# Strand, helix and loop contacts in a minibinder for a YolD-like protein

The site on this YolD-like family protein from Bacillus posed a mixed chemical problem. It offered a strand with backbone groups available for hydrogen bonding, a helix bearing small and nonpolar side chains, and a loop carrying both aromatic and charged ones. Every structure here was computed, and every statement about binding is a prediction drawn from a modelled interface, not a measurement.

Target sequence: MLPEHVARLNPIIDEQQAEEFEAAIAYAMSVNKPLIFSIYESGVVNQLKGFTQYINYEKKMLHIKELSDDIHFVLLDDIVGVSYD

Starting 93-residue minibinder: MRILFRILKNGEPQFIIIVKGRIKIITPTSDGGIPIEFPEVLEPEGSEPVEISEDEAIRRAEEFLESVAPRVRRRLVSLFKKMLKTLREVAAQ

Co-folded model of the target and the binder:
Amino acid sequence: MLPEHVARLNPIIDEQQAEEFEAAIAYAMSVNKPLIFSIYESGVVNQLKGFTQYINYEKKMLHIKELSDDIHFVLLDDIVGVSYD
Amino acid sequence: MRILFRILKNGEPQFIIIVKGRIKIITPTSDGGIPIEFPEVLEPEGSEPVEISEDEAIRRAEEFLESVAPRVRRRLVSLFKKMLKTLREVAAQ
């Protein structure tokens, strides 16, 4: 059995999942509601709750503002889950 | 839903959407992005705002994005359309 701390490869979401995530982000941006993002980085999935203020497709990046007003810069390719709060 | 259009001093188009008395500002950017803001009041900036249709807003955004961010124009226009559709549906509730 592999140790649980073994780093995992970045998950690959399919095109249908990516479109579903973008639709949810567009909706939440429009109505100013937070989302819960599942973000894969360095073998770990962490959750981030916040408001998407900006999408940049050249940089493939989101600006997500937490309720604390901290701003996170998140790569679109690192998003492996999106849900409503 | 009302859509007002103005051009900022840096040349970026700005779409001011008013829904149920609330202001939402969408400004496609020359570096290939779409920010959104929710100010309490509209501050004077750039050209005088003019009211436009949803179809005209889409055409103006597409024209701008084709000139400044052609690689991502299609995705940005698609995003903008989704946002306007959502706001139109909110306005109809």
């Amino acid at each position: 059995m592999l140790p649980e701390h073994v780093a995992r490869l970045n998950p690959i979401i399919d095109e249908q999942q990516a479109e579903e995530f973008e639709a949810a982000i567009a909706y939440a941006m429009s109505v100013n509601k937070p989302l819960i993002f599942s973000i894969y980085e360095s073998g770990v999935v962490n959750q981030l709750k916040g408001f998407t203020q900006y999408i940049n497709y050249e940089k493939k990046m989101l600006h997500i503002k937490e309720l604390s007003d901290d701003i996170h810069f998140v790569l679109l390719d690192d998003i492996v889950g999106v849900s409503y709060d | 839903m009302r859509i007002l259009f103005r051009i900022l001093k840096n040349g970026e188009p700005q779409f001011i959407i008013i829904v149920k008395g609330r202001i939402k500002i969408i400004t496609p950017t020359s570096d290939g992005g779409i920010p959104i803001e929710f100010p309490e009041v509209l501050e004077p900036e750039g050209s005088e705002p003019v009211e436009i249709s949803e179809d005209e807003a889409i055409r103006r955004a597409e024209e701008f994005l084709e000139s400044v961010a052609p690689r991502v124009r299609r995705r940005l226009v698609s995003l903008f359309k989704k946002m306007l559709k959502t706001l139109r549906e909110v306005a109809a509730q």

The binder paired its fourth strand with the target's strand around Q53 to I55, and laid its second helix against the target's helix and Y57. Each step changed the best binder so far, called the parent sequence, and was compared with it.

## The paired strand and the binder's fold

Step 1 combined I36H and F38Y. Binder I36, in the pairing strand, had touched target M29 and Q53, while F38, in the following loop, rested on target N32. Judged against the parent sequence, the pair greatly diminished predicted binding. H36 kept the backbone bond to Q53 and added a hydrogen bond to the M29 backbone, but no longer packed on Q53. Y38 stayed on N32, binder K24 reached the target, and binder D31 lost its salt bridge to target K59. The new polar contacts evidently did not compensate, though neither change could be blamed alone.

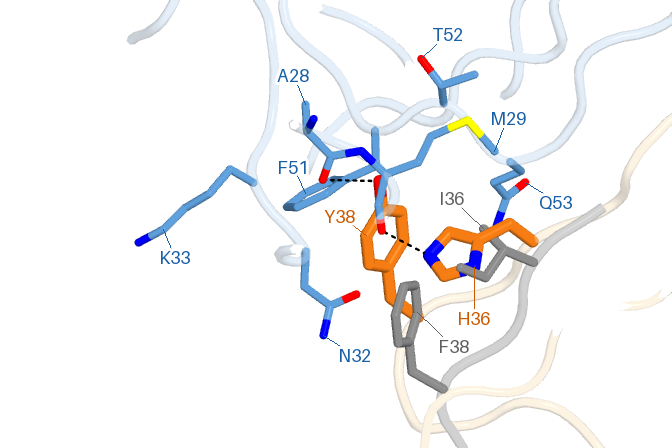
I36H and F38Y near target M29, N32 and Q53, with old side chains in gray, new ones in orange and target residues in blue. The close-ups each come from a single predicted structure, whose polar contacts are dashed; only those that persist from model to model count as bonds in the text.

Step 2 made F5M in the binder's first strand, where phenylalanine had no lasting contact with the target. The variant outperformed the parent sequence in the prediction, and M5 was carried forward. Methionine made no lasting contact either, so the interface did not explain the gain.

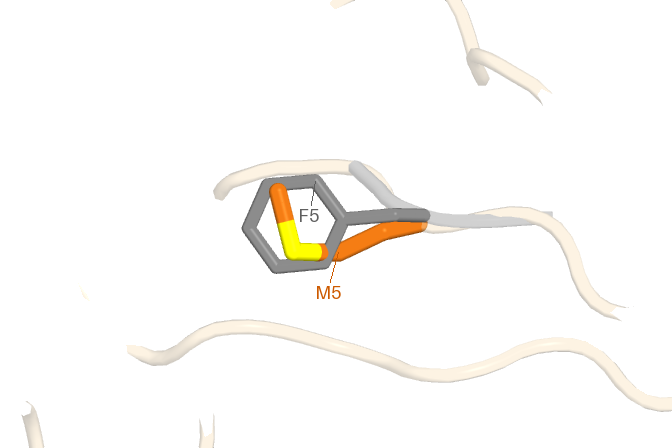
F5M, with the old binder laid onto the new pose and no target residue near enough to draw.

Step 3 introduced I34E, at a binder strand residue whose backbone bonded to that of target I55. The computed verdict was a severely impaired binder, and no reliable binding arrangement emerged. Glutamate favors strands less than isoleucine does, and may have unsettled the pairing.

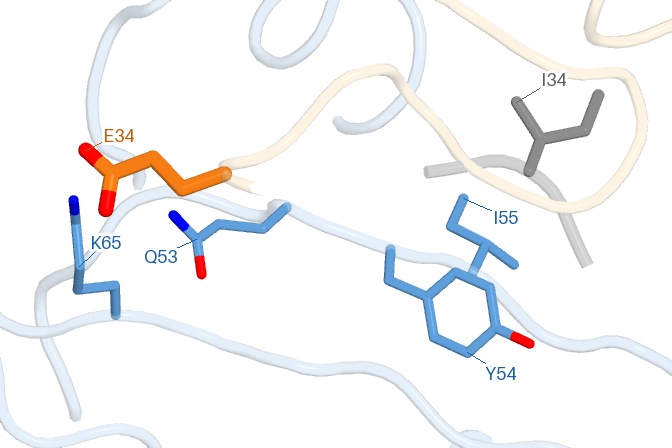
I34E laid onto the earlier design's pose, near target Q53, Y54 and I55.

Step 4 joined I34G at the same position to V72L, in a binder loop that lay against target Y57 and E58. In silico, affinity declined sharply from that of the parent sequence. The complex again could not be placed with confidence. A flexible glycine could have loosened the strand, although the leucine's share was unknown.

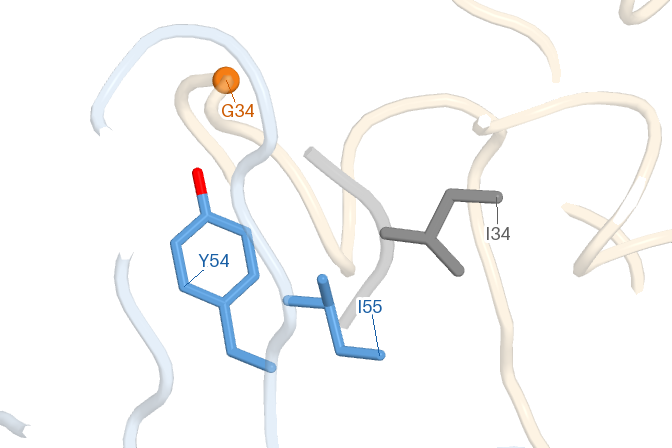
I34G laid onto the earlier design's pose, beside target Y54 and I55.

## The loop entering the strand

Step 5 made D31V. This binder loop aspartate had hydrogen-bonded to target Y54 and N56, held N56 through a backbone bond as well, and formed a salt bridge with target K59. As I read the prediction, it was a large loss for binding. No dependable pose was found, perhaps because a branched, nonpolar side chain suited neither the loop's shape nor its polar surroundings.

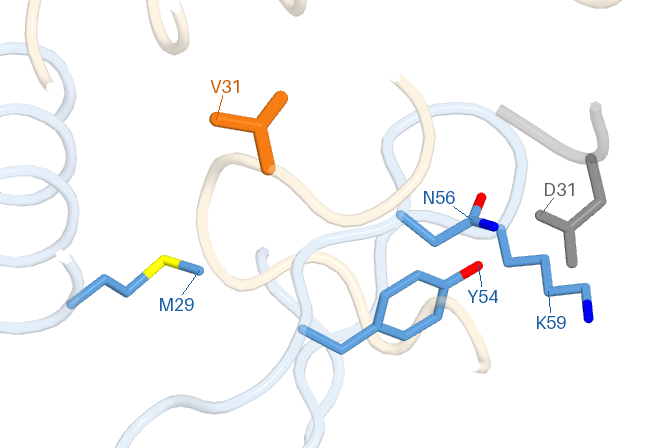
D31V laid onto the earlier design's pose, near target Y54, N56 and K59.

Step 6 paired D31G with L79M, in the binder's second helix, where leucine had nestled against target A26, I55 and Y57. Together they were predicted to weaken binding greatly. The model left the binder's position uncertain. Losing a polar side chain and reshaping a nonpolar contact were both plausible causes, and this step could not separate them.

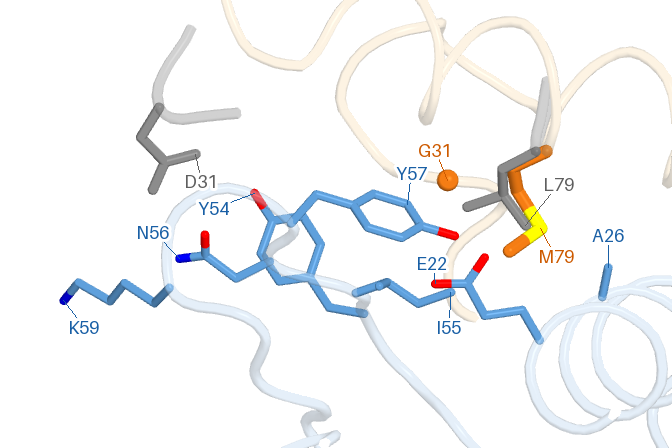
L79M and D31G with target A26, Y54, I55, N56, Y57 and K59.

Step 7 tested G32H at the start of the binder's pairing strand, where glycine shared a backbone hydrogen bond with target Y57. Relative to the parent sequence, it conferred much poorer predicted binding. No convincing complex resulted. Glycine needs little room and permits unusual backbone angles, either of which may have mattered so near the target.

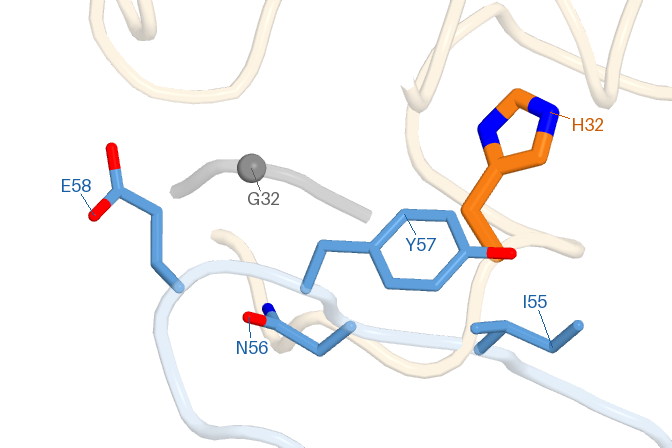
G32H laid onto the earlier design's pose, beside target N56, Y57 and E58.

## Side chains around the strand pairing

Step 8 made F38W, at a binder loop residue that now touched both S30 and N32 of the target. The variant underperformed the parent sequence in the model. Tryptophan kept N32 but lost S30, suggesting that the larger ring fitted less well at the end of the target's helix.

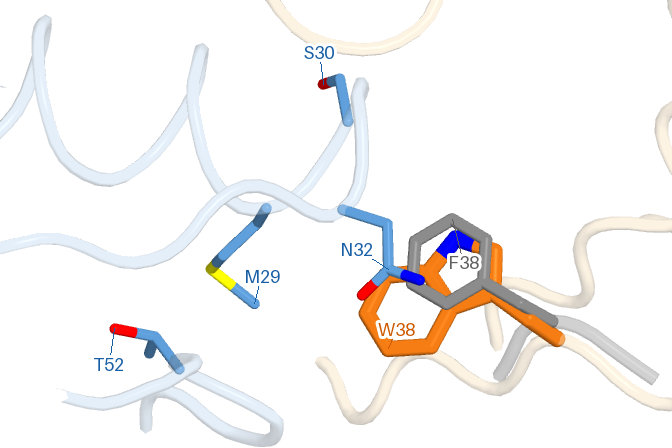
F38W near target M29, S30 and N32.

Step 9 introduced L76A in the binder's second helix, where leucine had leaned on target Y57. The prediction was an impaired binder. Alanine still touched Y57, but binder D31 lost its backbone bond to target N56 and its salt bridge to K59, and binder G32 lost its bond to Y57. Leucine's bulk probably helped to hold this whole corner together.

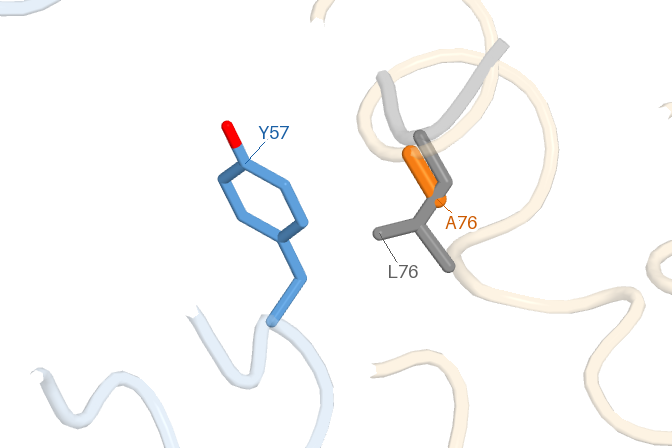
L76A beside target Y57.

Step 10 made R71Q, at a binder loop arginine that formed a salt bridge with target E58. Computed affinity was about on par with the parent sequence, which was retained. Glutamine found no stable partner, and binder D31 lost a hydrogen bond to target N56 and its bridge to K59. These charge pairs apparently contributed little, as is common when water competes for them.

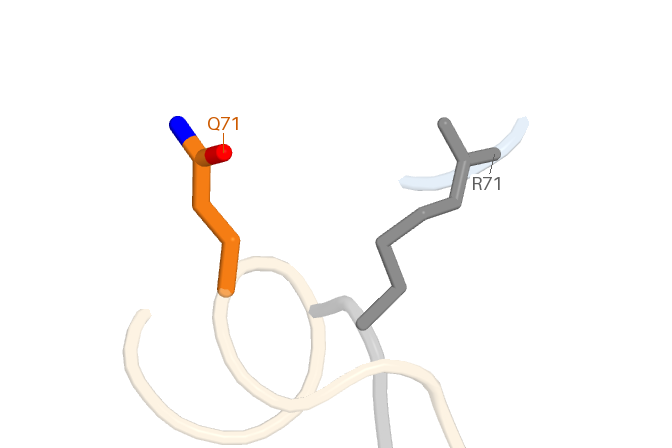
R71Q, with the old binder laid onto the new pose and no target residue near enough to draw.

Step 11 tested K9L, in a binder loop with no persistent target contact. I took the modelled result as a large loss for binding. The variant had no trustworthy pose. The contacts offered no explanation, although an effect on the binder's own fold was possible.

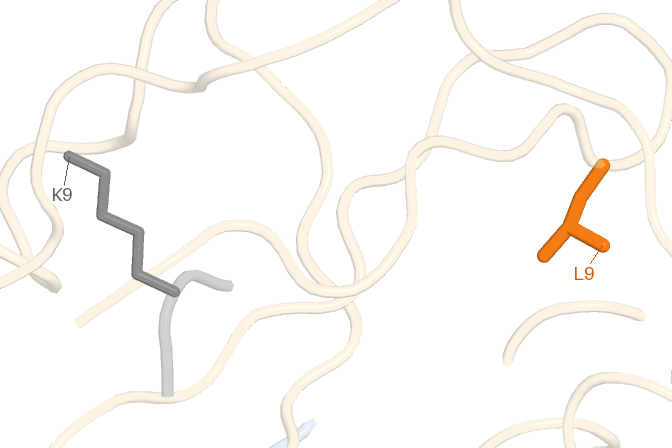
K9L laid onto the earlier design's pose, with no target residue near enough to draw.

Step 12 returned with I36F to the binder strand position that packed against target M29 and Q53. The change sharply weakened predicted binding. Phenylalanine kept those contacts and the backbone bond, and also reached target N32, but binder F38 lost N32 and the bridge from binder D31 to target K59 disappeared. The ring seemed to crowd out its neighbor, so being nonpolar was not enough here.

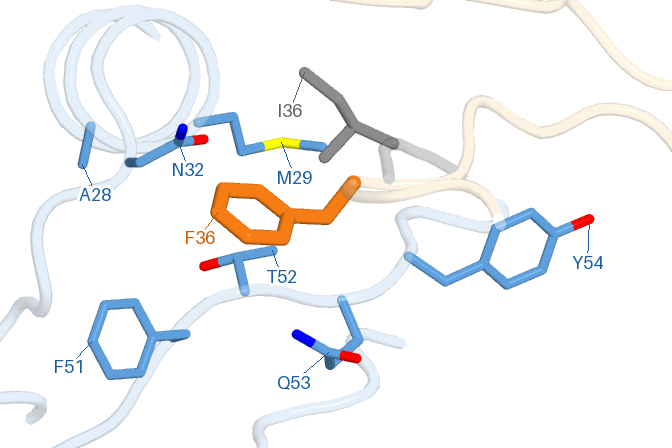
I36F among target M29, N32 and Q53.

## The target's helix and the rim of the site

Step 13 made T86I in the binder's second helix, where threonine had touched target Y27 and S30. Compared with the parent sequence, it conferred improved predicted binding, and I86 was carried forward with M5. Isoleucine kept both contacts and added target A26, which binder K82 ceased to touch. Exchanging a hydroxyl for more hydrocarbon probably covered this largely nonpolar patch better.

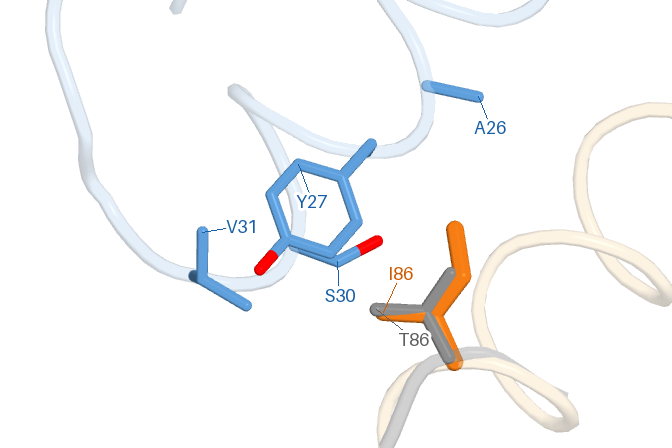
T86I against target A26, Y27 and S30.

Step 14 applied I36T to the binder isoleucine lying on target M29 and Q53. In the calculation it fell far short of the parent sequence. Threonine kept M29 and the backbone bond but stopped packing on Q53. Binder K24 and T29 gained contacts, while binder L79 lost target I55 and binder D31 lost target K59. Histidine, phenylalanine and threonine had all preserved the backbone bond, so the position probably required isoleucine's particular size and nonpolar shape as well.

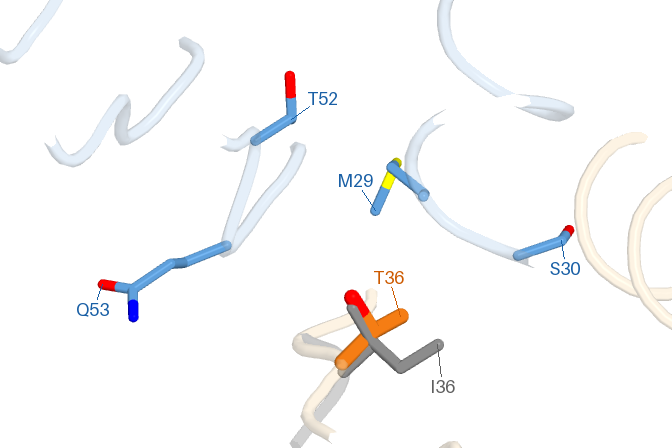
I36T near target M29, S30 and Q53.

Step 15 repeated F38W in the parent sequence that now held I86, with binder F38 still on target S30 and N32. The computed verdict was again an impaired binder. Tryptophan touched target M29 and N32 but left S30, and binder I86 lost target A26. The repeat supported the inference that the ring was too large.

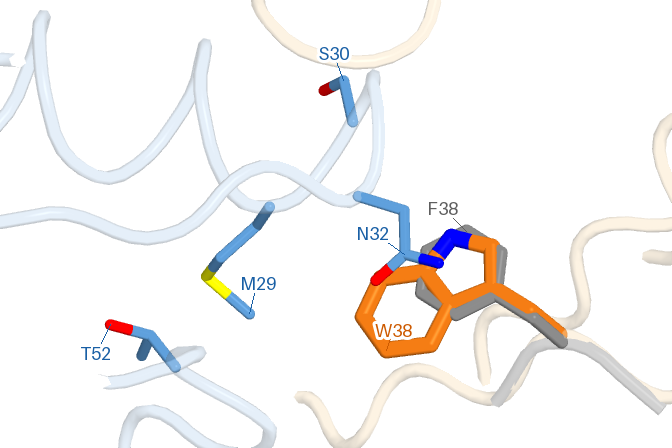
F38W in the I86 background, near target M29, S30 and N32.

Step 16 made R71Y, at the binder arginine paired with target E58. In silico, affinity declined relative to the parent sequence. Tyrosine formed no lasting target contact. Glutamine had given up the same salt bridge without evident cost, so the bulky ring was the likelier cause, though the contacts did not show how.

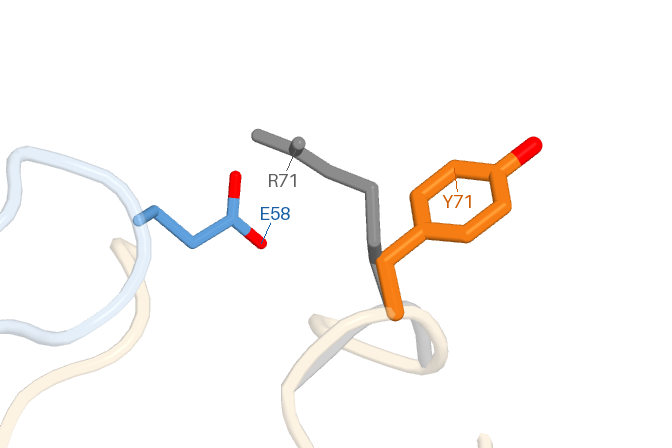
R71Y near target E58.

Step 17 combined D31E and P35R. Binder D31 had engaged target Y54, N56 and K59, while binder P35, in the pairing strand, lay on Y54. To my reading, the pair was a predicted gain for binding, and both changes were kept. E31 retained only the backbone bond to N56, R35 packed on Y54, and binder T29 now both packed on and hydrogen-bonded to that tyrosine. Replacing proline may have relaxed the strand, but neither change was tested alone. The aspartate's side-chain bonds were dispensable in this combination, so their loss alone might not explain the valine and glycine results.

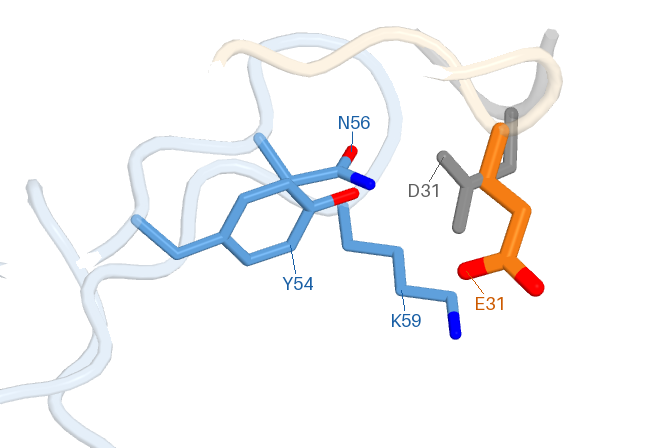
D31E near target Y54, N56 and K59.

## What the site favors

The best design carried F5M, D31E, P35R and T86I. It was predicted to bind far better than the start, with a confidently modelled interface.

Final sequence: MRILMRILKNGEPQFIIIVKGRIKIITPTSEGGIRIEFPEVLEPEGSEPVEISEDEAIRRAEEFLESVAPRVRRRLVSLFKKMLKILREVAAQ

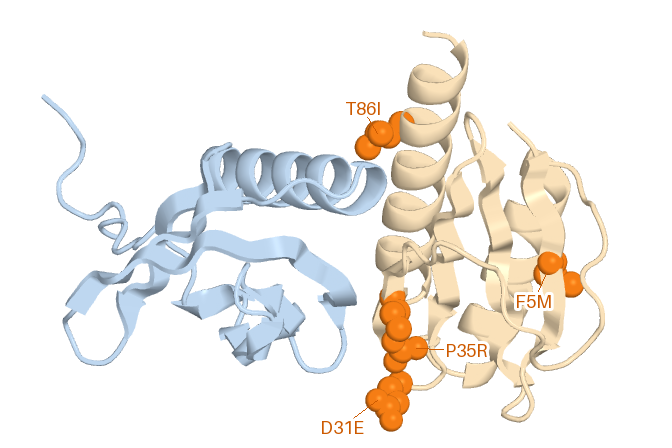
The final complex, with the target in pale blue, the binder in pale orange and the side chains that differ from the start as orange spheres.

The predictions favored a binder strand whose G32, I34 and I36 made backbone bonds to target Y57, I55 and Q53, with glycine at 32 and isoleucine at the other two positions. They also favored nonpolar cover from the binder's helix: L76 on target Y57 and I86 on target Y27 and S30, alongside the retained L79 on A26 and I55. Binder position 38 suited phenylalanine over tryptophan. Position 31 did best with an acidic residue, in the end glutamate together with R35, while R35 and T29 covered target Y54. Salt bridges to target E58 and K59 appeared optional.

The predictions argued against rings or threonine at binder position 36, histidine at 32, glutamate at 34, valine at 31, tyrosine at 71 and alanine at 76. Glycine at 31 or 34 was suspect, though tried only with other changes. Away from the interface, they preferred methionine at binder position 5 and lysine at 9, for reasons the contacts did not reveal.